# A nanobody against ADP-ribose pyrophosphatase

The target was ADP-ribose pyrophosphatase from Aerococcaceae: MKTNPAYIKFLQDPRLRSQRTIYDGKIFQVHANQIEIEPGVEVQRDLIHHLPAVAILATTAENQVILVKQYRPATAGKLLEIPAGLLDIVNGQLEEPLQAAKRELEEETNYRSEDWQTLGSFWVSPGFTDEVIHLFWAKQAYLVDSELEQDDYENVTTSLSTQEAVSSWLRQQEAVDLKTRYALEIWLKQGEDHETL

The starting nanobody, numbered sequentially along its chain: EVQLVESGGGLVQPGGSLRLSCTTSTSLFNINLMGWYRQAPGKQRELVASISRDGATDYADSMKGRFTISRDNARNTVFLEMNNLTTEDTAVYYCNAFYRLSKTEIIIYWGQGTQVTVSS

All structures and outcomes here were computed rather than measured, with each effect reflecting a prediction of how well the proteins fit together.

## CDR3 and the target's strand

The first variant combined L33F in CDR1 with I108A in CDR3. Leu33 rested against the target's Pro5 and Ala6, while Ile108 lay against target Leu16, Arg17 and Ser18 and formed a backbone hydrogen bond with Arg17. According to the prediction, this variant bound worse than the starting design, which remained the template for further mutations. It could not be placed reliably on the target. Alanine may have left too little side chain to cover Leu16, or phenylalanine may have crowded its neighbors.

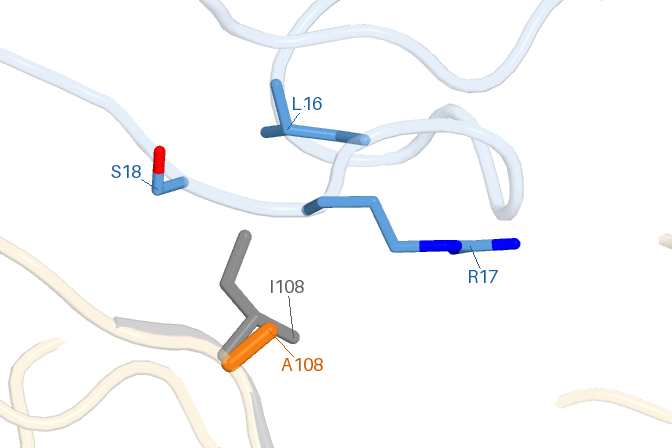
I108A overlaid on the template's pose near Leu16, Arg17 and Ser18, with the old side chain gray, the new one orange and target residues blue. Throughout, dashed lines are the polar contacts of just the one model drawn; only those that persist from model to model count as bonds in the text.

Next came I108R with D54N in CDR2, where Asp54 only grazed the target's Asn4. The pair appeared to impair predicted binding, and the binding mode was again uncertain. Arginine would bring a positive charge close to the target's Leu16 and Arg17, a plausibly poor match for both.

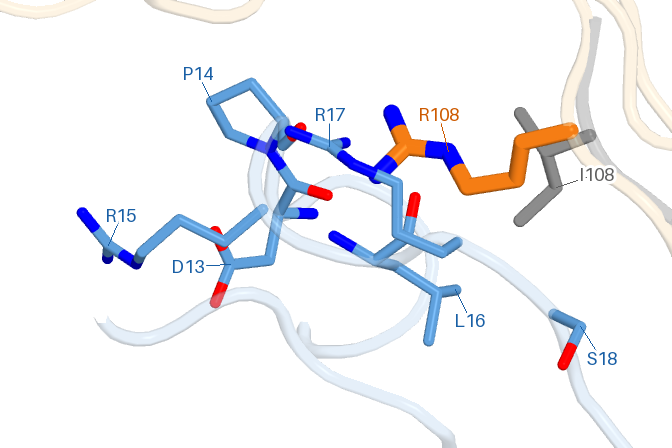
I108R overlaid on the template's pose beside target residues Asp13 to Ser18.

I108Y then put an aromatic ring at the same site, accompanied by D58W, which replaced a CDR2 residue lightly touching the target's Ala6 and Gln12. Under these mutations, the modelled interface became weaker. No dependable placement emerged, perhaps because one or both rings were too bulky.

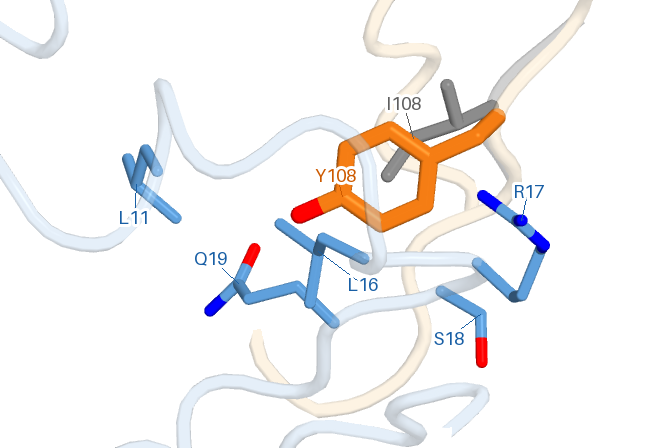
I108Y overlaid on the template's pose near target Leu11 and Leu16 to Gln19.

N32V changed a CDR1 residue that brushed the target's Pro5, and T104N changed a CDR3 residue whose backbone bonded to that of target Thr21. Predicted affinity improved, and this variant became the template. Both contacts persisted. Elsewhere, the binder's Tyr37 gained a hydrogen bond to target Gln12 as Ser50 lost one, and Asp58 settled against target Ala6. Valine may suit the nonpolar proline ring better than asparagine, but neither mutation was isolated.

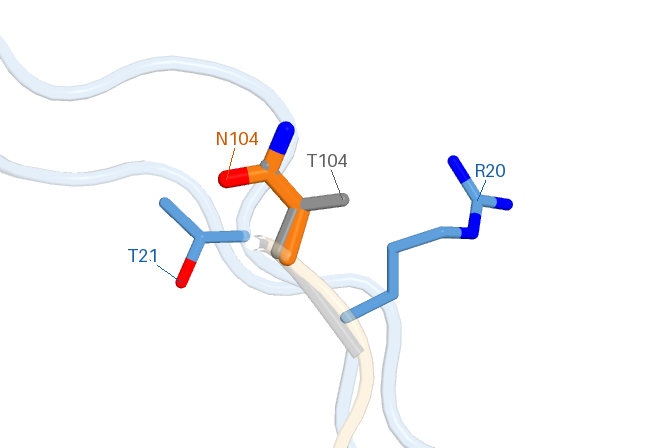
T104N beside the target's Arg20 and Thr21.

N104H and I108T altered the residues bonded to the target's Thr21 and Arg17, respectively. The prediction had this variant binding far worse than the template, with no trustworthy arrangement of the two proteins. Threonine branches like isoleucine but is smaller and more polar, so it may have been a poor partner for target Leu16. The histidine could also have contributed.

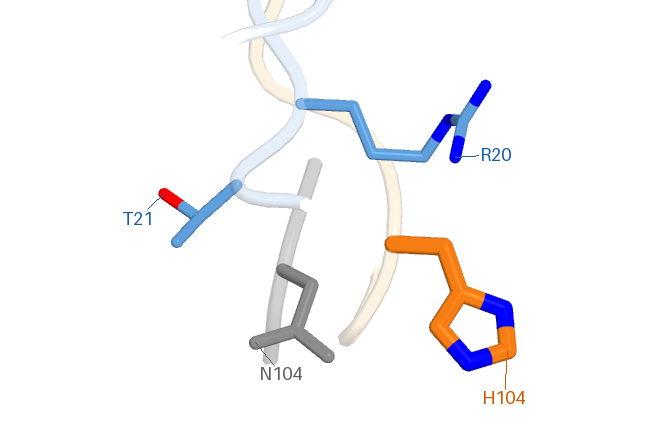
N104H overlaid on the template's pose beside target Arg20 and Thr21.

Two more CDR3 mutations followed, F98A and I107Q. Phe98 leaned on the target's Leu11 and Leu16, whereas Ile107 merely skimmed target Arg17 and Ser18. Together they appeared to improve modelled binding, and both were carried forward. Ala98 made no lasting contact, but Gln107 hydrogen-bonded to the backbone of Arg17, which isoleucine's side chain cannot do.

The surrounding contacts rearranged too. The binder's Val32 closed in on target Pro5, and Ser50 and Asp58 bonded to target Gln12. Tyr37 lost its recently gained bond, Asp58 eased away from Ala6, and Ile108 from Ser18. The glutamine's bond may have helped, or removing the ring may have let the binder sit more comfortably.

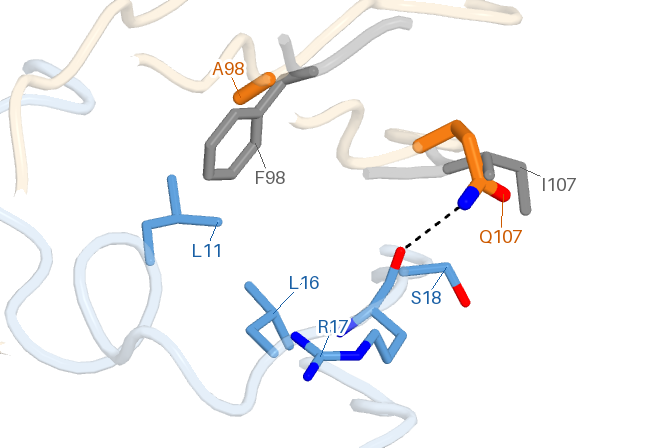
I107Q and F98A with the target's Leu11, Leu16, Arg17 and Ser18.

N104T, I106V and I108V came next. The original residues made backbone bonds with the target's Thr21, Gln19 and Arg17, pairing up as neighboring strands do in a β-sheet. Ile106 also lay against Gln19, and Ile108 against Leu16 and Arg17. With these mutations, the computed interface became far weaker. The backbone bonds survived and Val108 kept the template's contacts, but Val106 lost its packing against Gln19 and the binder shifted. Valine is one carbon shorter than isoleucine, which suggests that strand pairing needed side-chain support, although the reversal at 104 may also have mattered.

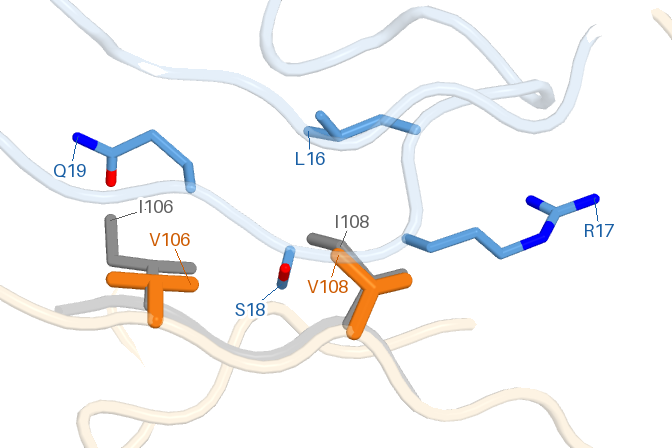
I108V and I106V along target residues Leu16 to Gln19.

## The CDR loops and the target's N-terminal region

I106V, at the contact with target Gln19, was also tried with S52T and D54G. In this template, Ser52 and Asp54 both hydrogen-bonded to the target's Asn4. Predicted affinity fell steeply, and the variant found no convincing position. Glycine removed a bonding side chain and threonine added a branch beside Asn4, so disturbances there may have compounded the shortening at 106.

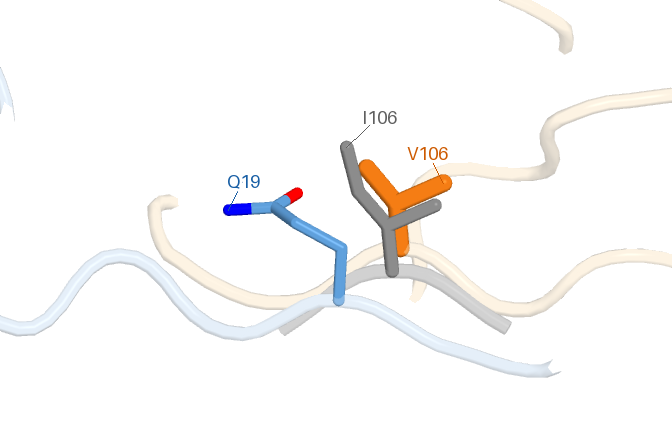
I106V beside the target's Gln19.

T57A in CDR2 and R100M in CDR3 replaced residues with no persistent target contact. According to the prediction, the variant bound about as well as the template, which was retained. Neither new side chain engaged the target, probably explaining why even the loss of a charge mattered little.

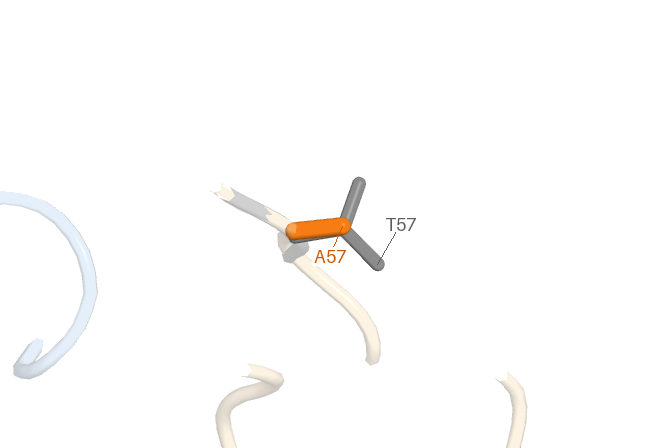
T57A, with no target residue close enough to be drawn.

V32L lengthened the side chain resting on the target's Pro5, while I108V shortened the one against target Leu16 and Arg17. The combination appeared to impair predicted binding severely, leaving the complex poorly defined. Leucine may have fitted badly against the proline, though the repeated declines in variants lacking Ile108 also cast suspicion on the valine.

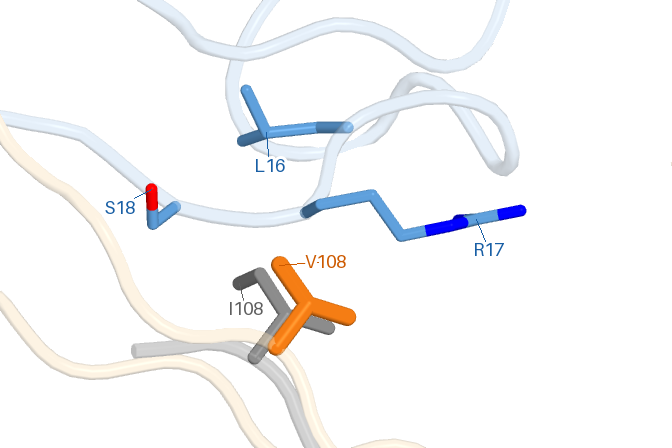
I108V overlaid on the template's pose near target Leu16, Arg17 and Ser18.

The next variant carried F29S, D58S and L101T. Phe29 in CDR1 and Leu101 in CDR3 had no regular partner on the target, while Asp58 hydrogen-bonded to its Gln12. Under these mutations, the modelled interface became stronger, making this the new template. Ser58 gave up that bond and nestled against target Ala6, and the binder's Leu33 gained contact with Gln12. A small, neutral residue may fit better beside the target's short helix, but the contacts did not reveal what Ser29 and Thr101, both still unengaged, contributed.

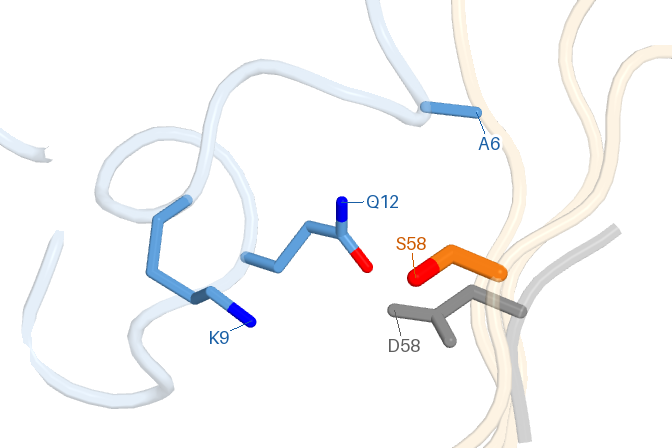
D58S near the target's Ala6, Lys9 and Gln12.

D54S, T57N and Q107D followed. Asp54 now only grazed the target's Asn4, Thr57 lightly touched its Ala6, Tyr7 and Gln93, and Gln107 bonded to the Arg17 backbone. Predicted affinity declined from the template's. Ser54 gained a hydrogen bond to Asn4 and Asn57 remained marginal, but Asp107 lost the bond to Arg17. Aspartate is shorter than glutamine and normally cannot donate a hydrogen bond, so the loss may have outweighed any attraction to the arginine.

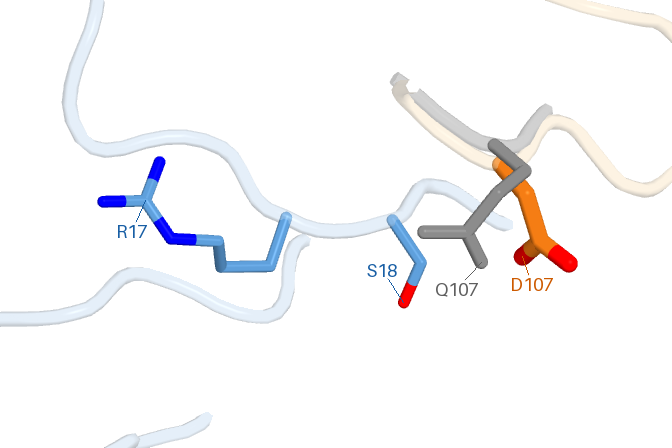
Q107D beside the target's Arg17 and Ser18.

## Around the target's short helix

L33Y and S50T enlarged two residues facing the helix. Leu33 spanned the target's Pro5, Ala6, Leu11 and Gln12, and Ser50 hydrogen-bonded to Gln12. The variant was predicted to bind far worse than the template. Tyr33 bonded to the Leu11 backbone but lost Pro5, Thr50 touched Gln12 without bonding, and the framework's Leu47 lost its contact with Gln12. The added bulk probably upset a close fit that the new hydrogen bond could not make up for.

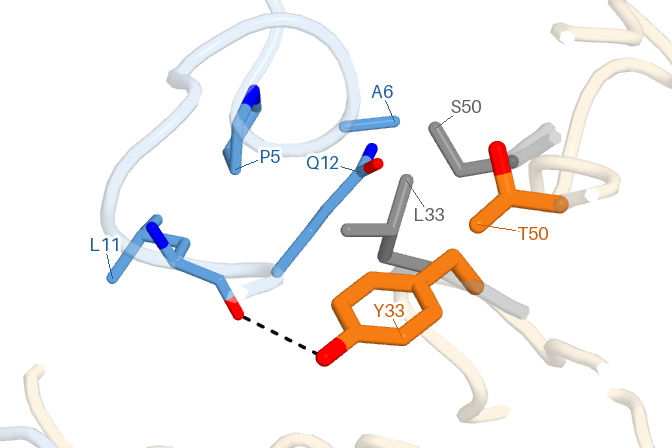
L33Y and S50T with the target's Pro5, Ala6, Leu11 and Gln12.

A56V changed a CDR2 residue tucked against the target's Asn4 and Tyr7. With it came I106H and Q107Y, at the residues holding target Gln19 and Arg17. These appeared to weaken computed binding greatly, and the model could not settle on a complex. Valine may have been too large for its niche, or the two rings may have disrupted the strand pairing.

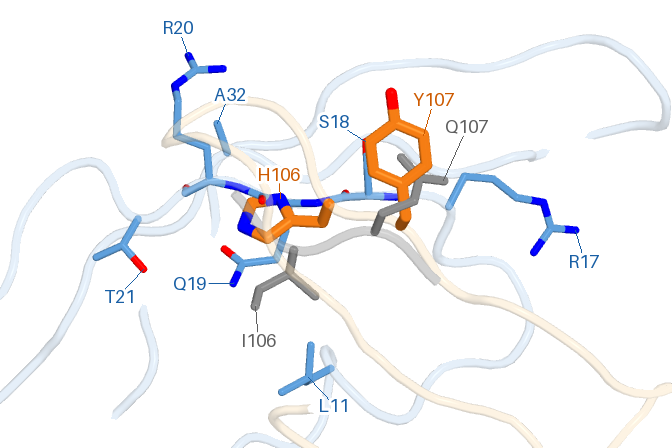
I106H and Q107Y overlaid on the template's pose near target Leu11, Arg17 to Thr21 and Ala32.

S52R replaced a serine bonded to the target's Asn4, and T57I replaced a threonine that skimmed target Ala6, Tyr7 and Gln93. With this pair, the predicted interface became far weaker. The binder's position was unresolved, but a long, charged arginine could plausibly have crowded Asn4.

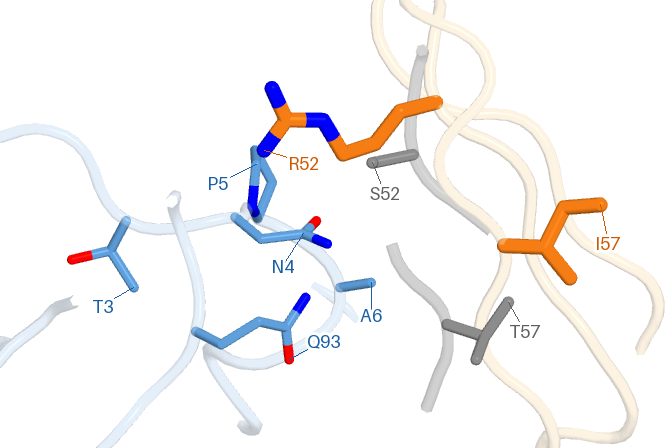
S52R and T57I overlaid on the template's pose near target Thr3 to Ala6 and Gln93.

S52A removed the hydroxyl bonded to target Asn4. It came with G55L, at a position with no stable contact, and S58I, where serine rested on target Ala6. Predicted affinity stayed about the same, so the template stood. Ala52 made only glancing contacts, Leu55 brushed target Gln93, and Ile58 reached both Ala6 and Tyr7. The binder's Asp54 took up a bond to Asn4, while Leu33 and Ser50 lost their packing and hydrogen bond with Gln12. Gains and losses may have cancelled, and small size at 52 perhaps mattered more than the hydroxyl.

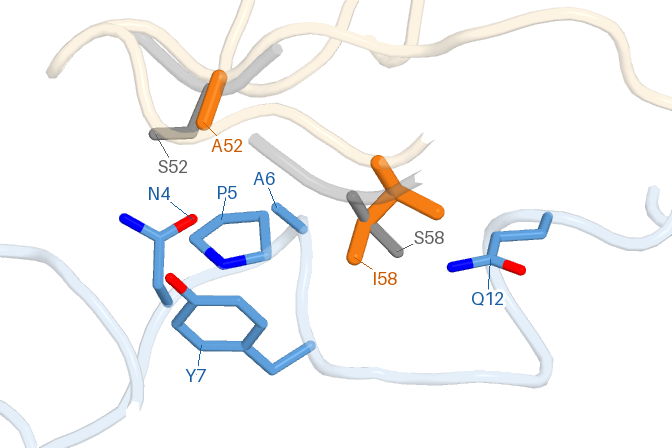
S58I and S52A near target Asn4 to Tyr7 and Gln12.

## The whole interface

The best design carried F29S, N32V, D58S, F98A, L101T, T104N and I107Q, and was predicted to bind far better than the starting nanobody, with a confidently modelled interface.

Its sequence: EVQLVESGGGLVQPGGSLRLSCTTSTSLSNIVLMGWYRQAPGKQRELVASISRDGATSYADSMKGRFTISRDNARNTVFLEMNNLTTEDTAVYYCNAAYRTSKNEIQIYWGQGTQVTVSS

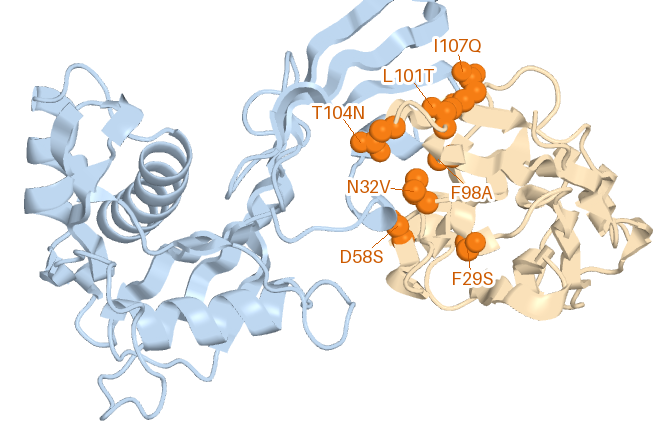
The final complex, with the target pale blue, the binder pale orange and side chains that differ from the start as orange spheres.

The predictions favored a binder whose CDR3 paired with the target's strand, with isoleucine at 106 against Gln19, isoleucine at 108 against Leu16 and Arg17, and glutamine at 107 bonding to the Arg17 backbone. Every variant that replaced either isoleucine fared worse, though always in company with other mutations.

Around the target's helix, they favored modest nonpolar side chains: Val32 and Leu33 over Pro5, and Ala56 against Asn4 and Tyr7. Small polar residues suited the rest, with Ser50 bonding to Gln12 and Ser52 to Asn4, while position 58 accepted serine or isoleucine beside Ala6. The framework's Tyr37, Arg45, Leu47 and Trp110 completed the surface around target Gln12 and Pro14.

On this evidence, the changes to avoid are added bulk at binder positions 32, 33, 50, 52 and 56, aspartate or tyrosine at 107, and any departure from isoleucine at 106 and 108, even to valine.